# Designing an antibody Fv against methylmalonyl-CoA epimerase

The target is bacterial methylmalonyl-CoA epimerase: MMELKKIDHIGIAVSDLDSAKRFYTSALGLKVEREETLQGMRIAFIPVGGVNLELIQSDTEEGVIAKFIAKRGEGVHHIAYEVADVSAALDELKAQGVKLVDEVPRAGAHGTEVAFVHPKSSYGVLSELVGRKQGG

The starting Fv, with VH and VL each numbered sequentially: VH: EVQLVESGGGLVQPGGSLRLSCAASGFTLTFDDMHWVRQAPGKGLEWLGEILTELDYKDYADSVKGRFTISADTSKNTAYLQMNSLRAEDTAVYYCARDNDGTPSISLDYWGQGTLVTVSS VL: DIQMTQSPSSLSASVGDRVTITCRASQDIKDKLAWYQQKPGKAPKLLIYSASTLASGVPSRFSGSGSGTDFTLTISSLQPEDFATYYCQQGFSNTPTFGQGTKVEIK

Here is the predicted structure of the unmutated complex.
Amino acid sequence: MMELKKIDHIGIAVSDLDSAKRFYTSALGLKVEREETLQGMRIAFIPVGGVNLELIQSDTEEGVIAKFIAKRGEGVHHIAYEVADVSAALDELKAQGVKLVDEVPRAGAHGTEVAFVHPKSSYGVLSELVGRKQGG
Amino acid sequence: EVQLVESGGGLVQPGGSLRLSCAASGFTLTFDDMHWVRQAPGKGLEWLGEILTELDYKDYADSVKGRFTISADTSKNTAYLQMNSLRAEDTAVYYCARDNDGTPSISLDYWGQGTLVTVSS
Amino acid sequence: DIQMTQSPSSLSASVGDRVTITCRASQDIKDKLAWYQQKPGKAPKLLIYSASTLASGVPSRFSGSGSGTDFTLTISSLQPEDFATYYCQQGFSNTPTFGQGTKVEIK
Repeated sequence: MMELKKIDHIGIAVSDLDSAKRFYTSALGLKVEREETLQGMRIAFIPVGGVNLELIQSDTEEGVIAKFIAKRGEGVHHIAYEVADVSAALDELKAQGVKLVDEVPRAGAHGTEVAFVHPKSSYGVLSELVGRKQGG
Repeated sequence: EVQLVESGGGLVQPGGSLRLSCAASGFTLTFDDMHWVRQAPGKGLEWLGEILTELDYKDYADSVKGRFTISADTSKNTAYLQMNSLRAEDTAVYYCARDNDGTPSISLDYWGQGTLVTVSS
Repeated sequence: DIQMTQSPSSLSASVGDRVTITCRASQDIKDKLAWYQQKPGKAPKLLIYSASTLASGVPSRFSGSGSGTDFTLTISSLQPEDFATYYCQQGFSNTPTFGQGTKVEIK
């Protein structure tokens, strides 16, 4: 059985990143650690107790975040779990009949490996596996 | 109530192309896996592929991969099956169906009534 | 692909009979099996999913059992509207596959 270490992050789809950040900073008293632009998305990273909240705004109307918002509105887009080895985790899930969006790992932010689990198997929640490089 | 209506079937020559439509009502197809299944006259059922528009996810059976393309127009709540390079063995009734979201396994809880495609010289 | 084999390919039965249809998978598919009913000229109708769970609106005379590789659909007391062809389908792999069908005919 694969080892899930923790929830790595929660991706939150937002229409206006600056406005969404104000709720988390001003109302909740949290801090934005950094912001990045990746593949047409602006992402604000807000760490909370070892889990990042990732507020994601699409800069285009054509990506998965934009499609999510167009049909569901703003809200939680996915939950990501840290695993020691994404490829090994995928192999275990395949053997159990879990449906996968990504059958092999792909590159994620900051040198991570990622893969998405199809929500069919996870009761409608888009789930992500994240493999982080250990510091050595 | 959930309804699926296929259309666009007809007679086509080998090597030809045809686009089938699957109009959904009673639910928003963007968030449900939509499948295509065919049945040759007097034969059993064959899964062809699926789409989940929310994730830009598509998958195809080996028998049609490279020739058939599944797509959707979410503004029309309609899925499509583009069939190219048609062969006589593609003659079948074509169904679209919705994945049963009450279980982690693939099962198809709502089906259209089907549309007939005949590939003949 | 996972091969699904149904038995028998056809059977004749009378109203009131207990009918049993079996389905065998070429590998372990856990409980990820569905059963469908199809009447001539009509689309298939889901009867059972997850091997034994009745779909909404399906009469209680239908039941499913089994796990792993061997599965059974049972109709406890056949009714006139049950004369149809029945298909099993594995939903374990990304490529669902169907059995070849079992035609249930009036004796």

All structures and binding outcomes here come from computational predictions of the complex, not from measurements.

## The VH loops and target His118 to Tyr123

Q: Does a variant with glutamate in place of VH Thr30 and isoleucine in place of both VH Leu55 and VH Tyr57 improve binding?

A: No, predicted binding is far worse. In the starting Fv, VH Leu55 rests on target Pro119 and Leu126, and VH Tyr57 covers target Lys99, Val101 and His118, while VH Thr30 has no lasting contact. The variant cannot be placed reliably, so disturbed CDR-H2 packing is only a plausible cause.

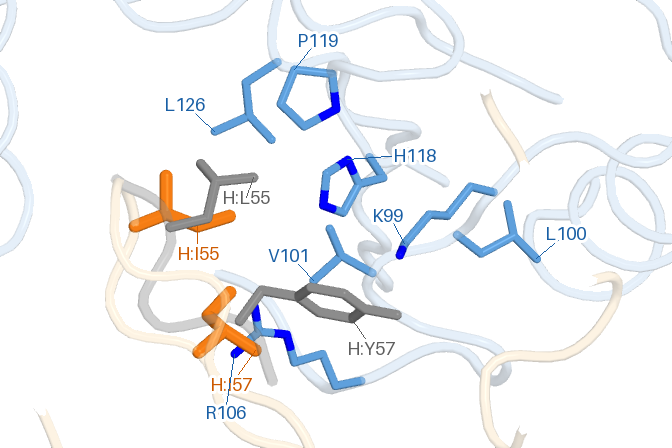
Isoleucine in place of VH Leu55 and Tyr57, with old side chains gray, new ones orange, and target residues including Val101, His118 and Pro119 blue. Here and below, any dashes link polar atoms that lie close in one sampled model; the text follows the consensus of the predictions, so the two can differ.

Q: How is binding affected by histidine in place of VH Pro104, methionine in place of VH Ile106 and leucine in place of VL Pro96?

A: Negatively, according to the prediction. VH Pro104 originally lies against target Tyr123, VH Ile106 grazes target Lys99 and Lys120, and VL Pro96 has no regular partner. The new complex is too uncertain to show which swap matters.

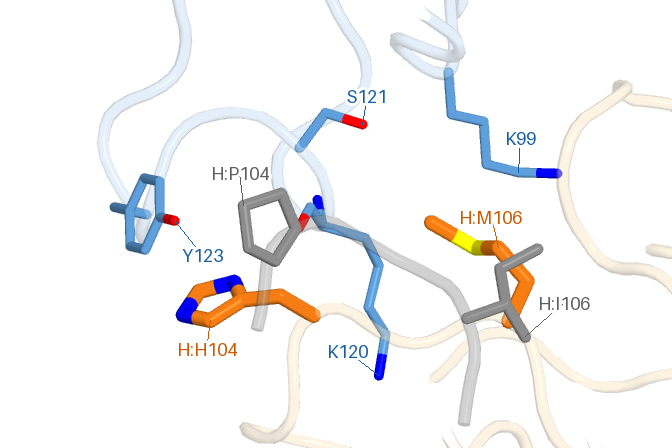
Histidine in place of VH Pro104 and methionine in place of VH Ile106, with target Lys99, Lys120 and Tyr123.

Q: Is it true that glutamine in place of VH Asp99 and tyrosine in place of VH Asn100 would leave binding unaffected?

A: No, binding is expected to drop. Both original residues hold target Lys120, VH Asp99 by a salt bridge and VH Asn100 by a backbone hydrogen bond. No dependable pose emerges, but neutral glutamine cannot balance a lysine's charge, which may contribute.

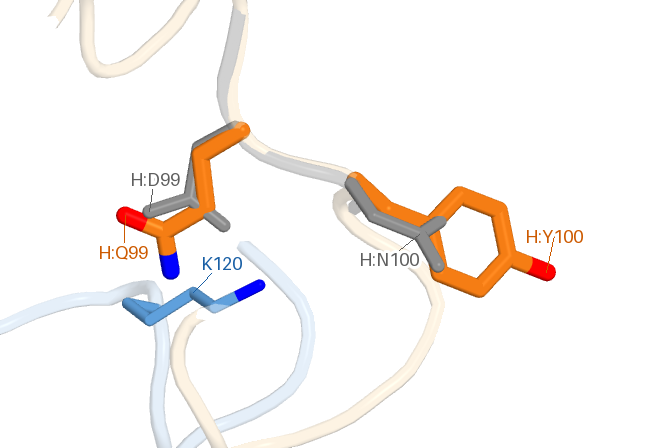
Glutamine in place of VH Asp99 and tyrosine in place of VH Asn100, overlaid on the parent pose beside target Lys120.

Q: What is the expected outcome of phenylalanine in place of VH Leu52, valine in place of VH Pro104 and leucine in place of VL Phe92?

A: Probably diminished binding in the model, so the starting Fv remains the parent sequence. There, VH Leu52 brushes target His118, VH Pro104 meets target Tyr123, and VL Phe92 lies over target Gln96 and Gly97. The variant's placement is uncertain, leaving the cause open.

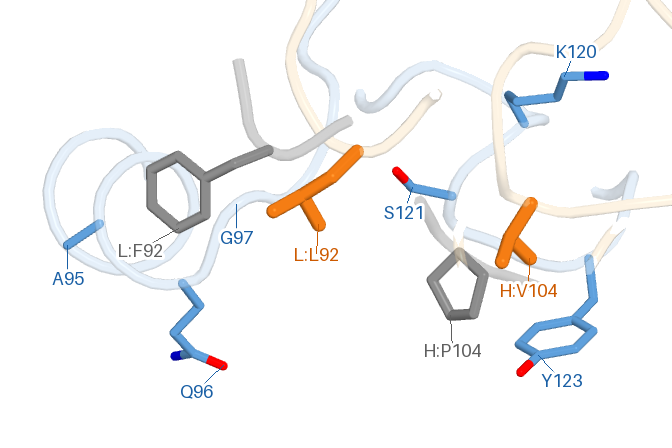
Valine in place of VH Pro104 and leucine in place of VL Phe92, with target Gln96, Gly97 and Tyr123.

## CDR-L3, CDR-H2 and the target loop from Gly97

Q: Does a variant with asparagine in place of VH Asp56, serine in place of VH Thr103 and glycine in place of VL Ser93 improve binding?

A: Yes, predicted binding improves greatly, and this becomes the parent sequence. VL Gly93 forms a backbone-to-backbone hydrogen bond with target Gly97, where serine had no stable contact. VL Lys30 and VL Asn94 gain bonds to the target backbone at Gln96 and Leu100, respectively.

VH Asn56 stays peripheral, near target Val64 and Lys67. VH Ser103 keeps the backbone bond to target Lys120, though VH Ser105 loses its own. Small, flexible glycine may let CDR-L3 settle closer, but its effect is not isolated.

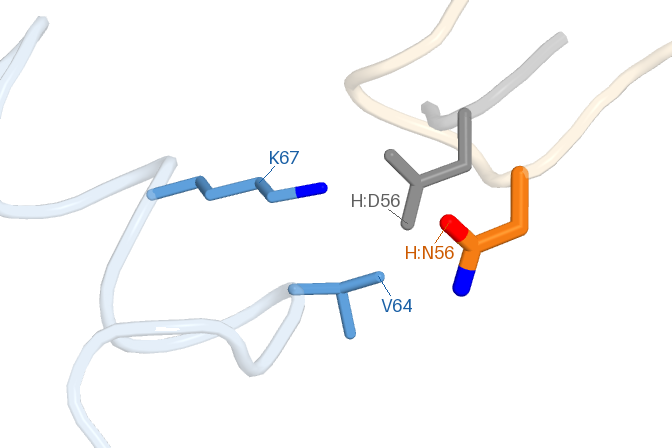
Asparagine in place of VH Asp56, with target Val64 and Lys67.

Q: How is binding affected by lysine in place of VH Ser103 and threonine in place of VL Asn94?

A: Very negatively, in the prediction. VL Asn94 lies against target Lys99 and hydrogen-bonds to target Leu100 and Glu103, whereas threonine only skims target Val98 and Lys99. VH Lys103 retains the backbone bond to target Lys120, so the missing asparagine amide is the likelier cause.

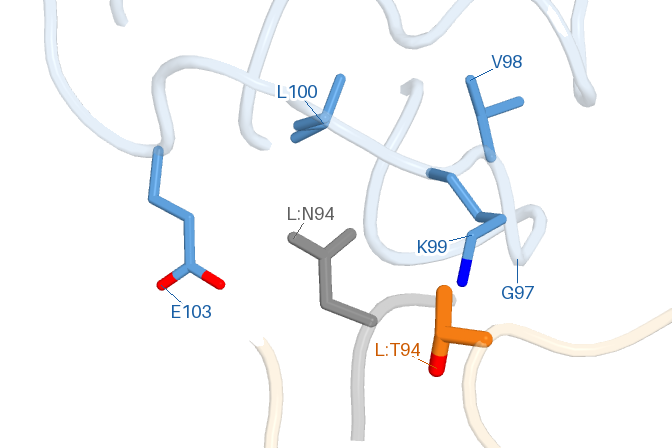
Threonine in place of VL Asn94, with target Lys99, Leu100 and Glu103.

Q: Is it true that arginine in place of VH Tyr57 and tyrosine in place of both VH Asp99 and VL Phe92 would leave binding unaffected?

A: No, predicted binding drops sharply. The swaps remove the ring on target Val101 and His118, take away the charge paired with target Lys120, and add a hydroxyl to the ring over target Ala95 to Gly97. Without a trustworthy pose, any could be responsible.

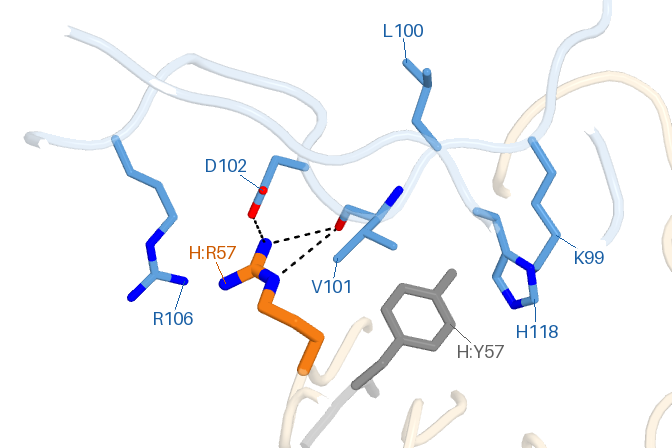
Arginine in place of VH Tyr57, with target Lys99, Val101 and His118.

Q: What is the expected outcome of tryptophan in place of VH Glu54, leucine in place of VH Tyr57 and glutamine in place of VH Pro104?

A: Weaker binding is predicted. Tryptophan spreads over target Phe68, Lys71, Arg72 and Pro119, and glutamine hydrogen-bonds to target Tyr123, which proline only grazed. However, the VH Glu54 salt bridge to target Arg72 disappears, and target His118 loses both the VH Tyr57 ring and its bond with VH Asp33. Extra packing apparently does not replace these specific pairings.

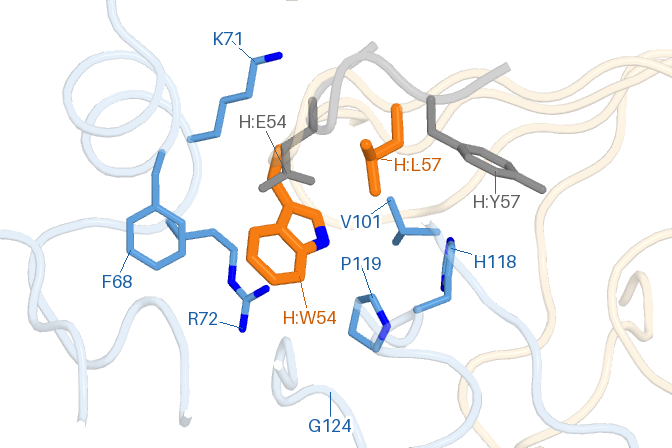
Tryptophan in place of VH Glu54 and leucine in place of VH Tyr57, with target Arg72, Val101 and His118.

Q: Does a variant with valine in place of VH Leu55, isoleucine in place of VL Lys30 and valine in place of VL Gly93 improve binding?

A: No, computed binding is much worse, with no reliable placement. Shorter valine may not span target Pro119 and Leu126 as VH Leu55 does. Isoleucine cannot reproduce the lysine's hydrogen bond to target Gln96, and a branched side chain at VL 93 may disrupt the bond to target Gly97.

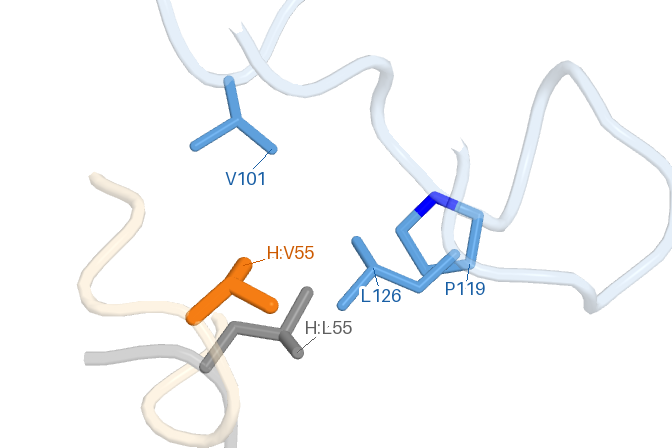
Valine in place of VH Leu55, with target Val101, Pro119 and Leu126.

Q: How is binding affected by alanine in place of VH Phe31, tyrosine in place of VL Phe92 and proline in place of VL Gly93?

A: Modelled binding suffers badly. Proline, which lacks a backbone NH, touches target Gly97 without the glycine's hydrogen bond. VL Tyr92 hardly reaches target Gln96 and Gly97, where phenylalanine sat snugly. VH Ala31 still meets target Lys71, suggesting that the trouble lies mainly in CDR-L3.

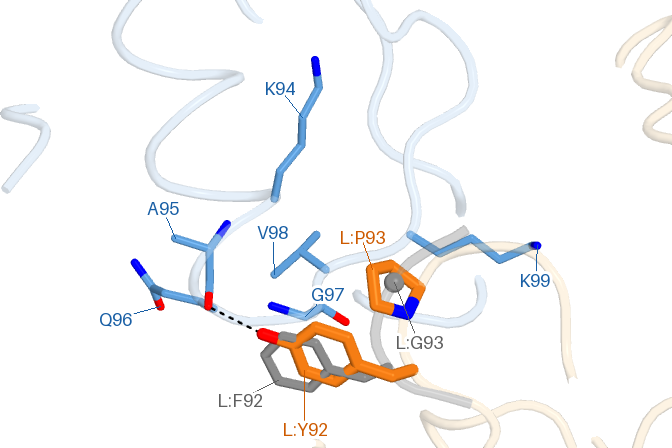
Tyrosine in place of VL Phe92 and proline in place of VL Gly93, with target Ala95, Gln96 and Gly97.

## CDR-H3 and CDR-H1

Q: Is it true that glycine in place of VH Asp99, phenylalanine in place of VH Ile106 and leucine in place of VL Gly93 would leave binding unaffected?

A: No, a large drop is predicted. VH Gly99 offers target Lys120 a backbone bond instead of a salt bridge, VH Phe106 loses isoleucine's faint contacts, and VL Leu93 lets go of target Gly97. VH Asp32 now pairs with target Lys120, but that seems insufficient, as bonds to target His118 and Arg72 also vanish.

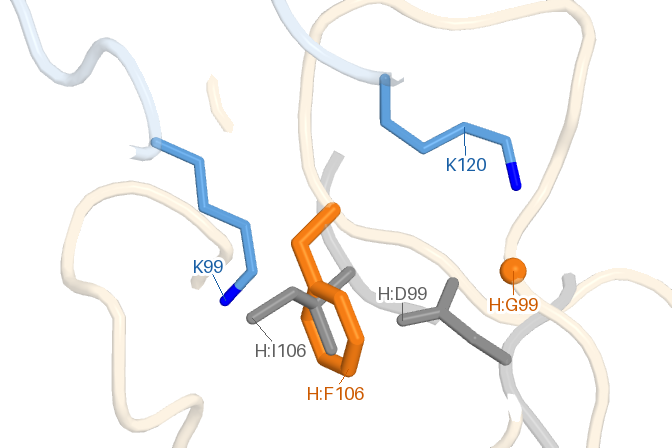
Phenylalanine in place of VH Ile106 and glycine in place of VH Asp99, with target Lys99 and Lys120.

Q: What is the expected outcome of tyrosine in place of VH Phe31 and histidine in place of VH Pro104?

A: Improved binding is predicted, and both swaps join the parent sequence. Tyrosine keeps the contact with target Lys71, leans on target Lys67 and bonds to its backbone, presumably through the added hydroxyl. Histidine settles against target Tyr123, which proline only brushed. The same histidine appeared in an earlier losing variant, so its value may depend on the surrounding sequence, or tyrosine may supply the gain.

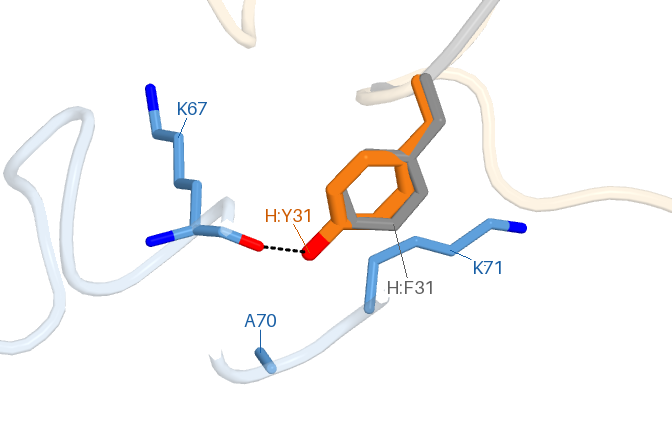
Tyrosine in place of VH Phe31, with target Lys67, Ala70 and Lys71.

Q: Does a variant with glutamine in place of VH Asp33, tyrosine in place of VH Asp99 and alanine in place of VH Ser103 improve binding?

A: No, it makes predicted binding far worse. Glutamine preserves the hydrogen bond to target His118, but target Lys120 loses its salt bridge from VH 99 and its backbone bond from VH 103. VH Asp101 forms a substitute bridge, which suggests that the position of the charge matters as well as its presence.

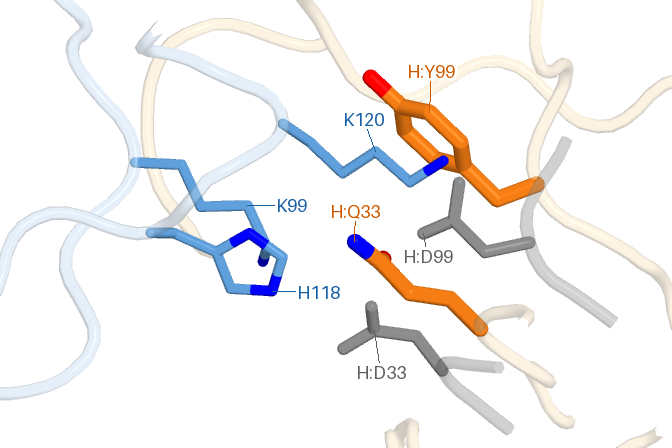
Glutamine in place of VH Asp33 and tyrosine in place of VH Asp99, with target Lys99, His118 and Lys120.

## The loops around target Lys67 and Pro119

Q: How is binding affected by aspartate in place of both VH Thr28 and VH Thr53, with methionine in place of VH Ile106?

A: Positively, in the prediction, and all three swaps are carried forward. VH Asp53 keeps threonine's backbone bond to target Lys67 and adds a salt bridge to it. This is the likeliest source of the gain, since neither VH Asp28 nor VH Met106 consistently touches the target. It comes despite losing the isoleucine's packing on target Lys99 and hydrogen bonds to target Lys99 and Glu103.

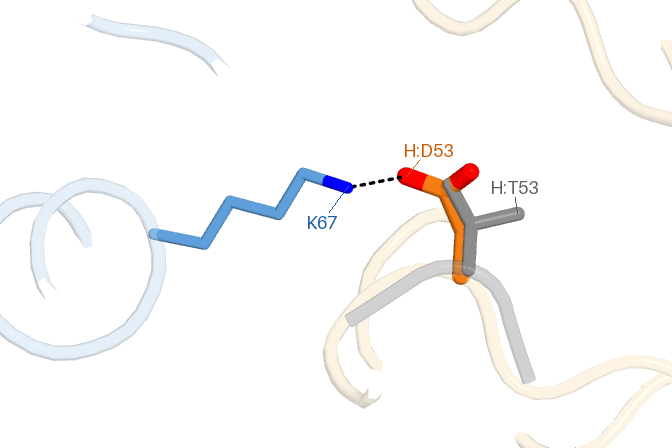
Aspartate in place of VH Thr53, with target Lys67.

Q: Is it true that aspartate in place of VH Asn56, proline in place of VH His104 and serine in place of VL Gly93 would leave binding unaffected?

A: No, restoring these starting residues lowers predicted binding. Proline gives up histidine's packing on target Tyr123 and its bond to the target Lys120 backbone, while serine loses the bond to target Gly97. These losses seem to outweigh a new salt bridge from VH Asp56 to target Lys67.

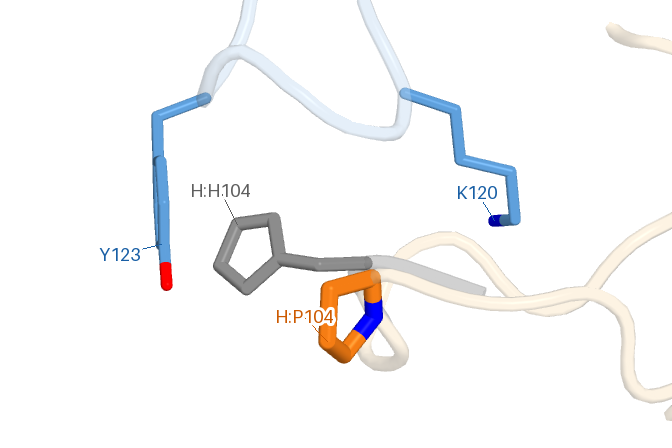
Proline in place of VH His104, with target Lys120 and Tyr123.

Q: What is the expected outcome of tryptophan in place of VH Thr30, aspartate in place of VH Tyr31 and arginine in place of VL Gly93?

A: Binding is expected to weaken. Tryptophan covers target Lys67, Phe68, Lys71 and Arg72, a helix that threonine scarcely reached. Aspartate trades tyrosine's hold on target Lys67 and Lys71 for a bridge to target Arg72, which VH Glu54 loses. VL Arg93 detaches from target Gly97, so added bulk again appears not to compensate for lost backbone bonds.

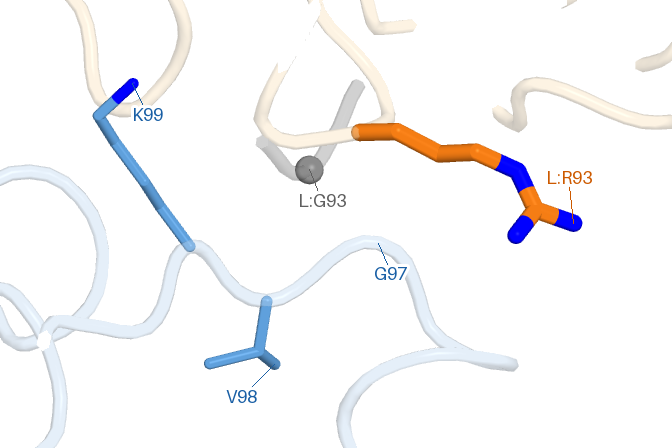
Arginine in place of VL Gly93, with target Gly97, Val98 and Lys99.

Q: Does a variant with tyrosine in place of VH Leu52 and isoleucine in place of VH Leu55 improve binding?

A: No, it is predicted to be roughly neutral, and the parent sequence stays. Tyrosine turns a glancing contact with target His118 into packing, while isoleucine keeps target Pro119 but loses target Leu126. The two changes may cancel.

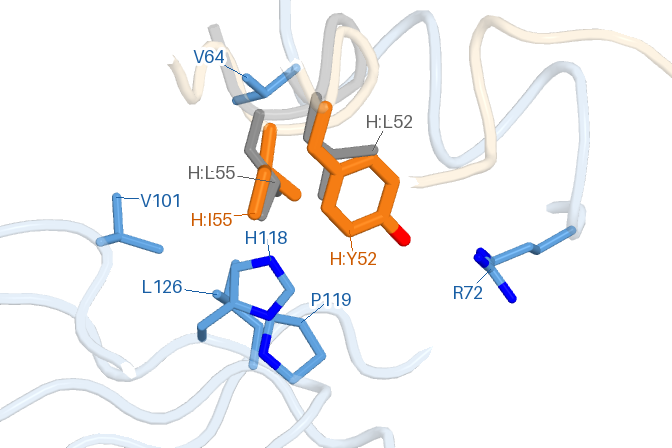
Isoleucine in place of VH Leu55 and tyrosine in place of VH Leu52, with target His118, Pro119 and Leu126.

## The whole interface

The best design carries VH Asp28, Tyr31, Asp53, Asn56, Ser103, His104 and Met106, plus VL Gly93. Its complex is confidently modelled, and its predicted binding is far better than at the start.

Its sequence is: VH: EVQLVESGGGLVQPGGSLRLSCAASGFDLTYDDMHWVRQAPGKGLEWLGEILDELNYKDYADSVKGRFTISADTSKNTAYLQMNSLRAEDTAVYYCARDNDGSHSMSLDYWGQGTLVTVSS VL: DIQMTQSPSSLSASVGDRVTITCRASQDIKDKLAWYQQKPGKAPKLLIYSASTLASGVPSRFSGSGSGTDFTLTISSLQPEDFATYYCQQGFGNTPTFGQGTKVEIK

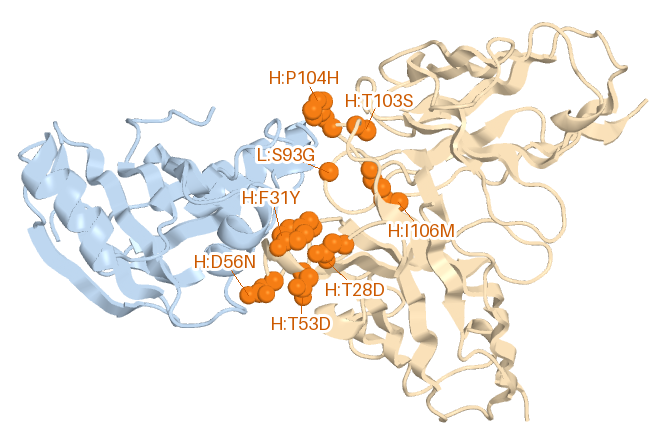
The final complex, with the target pale blue, the binder pale orange and side chains that differ from the start as orange spheres.

Because swaps always come in groups, preferences at single positions are inferences. The predictions favor acidic side chains facing the target's basic ones: VH Asp99 for Lys120, VH Glu50 for Lys99, VH Asp53 for Lys67 and VH Glu54 for Arg72.

For packing, they favor VH Leu55 on target Pro119 and Leu126, VH Tyr57 on target Val101 and His118, and VL Phe92 on target Ala95 to Gly97. Rings that also bond to the target backbone suit VH 31 (tyrosine) and VH 104 (histidine), while VH Asp33 gives target His118 a polar partner. Along target Gln96 to Leu100, they favor hydrogen bonds to the backbone from VL Lys30, Gly93 and Asn94.

The predictions argue against adding a side chain at VL 93, removing the charge at VH 99, or trading established polar bonds for bulk. Every variant that replaces VH Tyr57 or VL Phe92 also fares worse, so the predictions favor keeping both rings.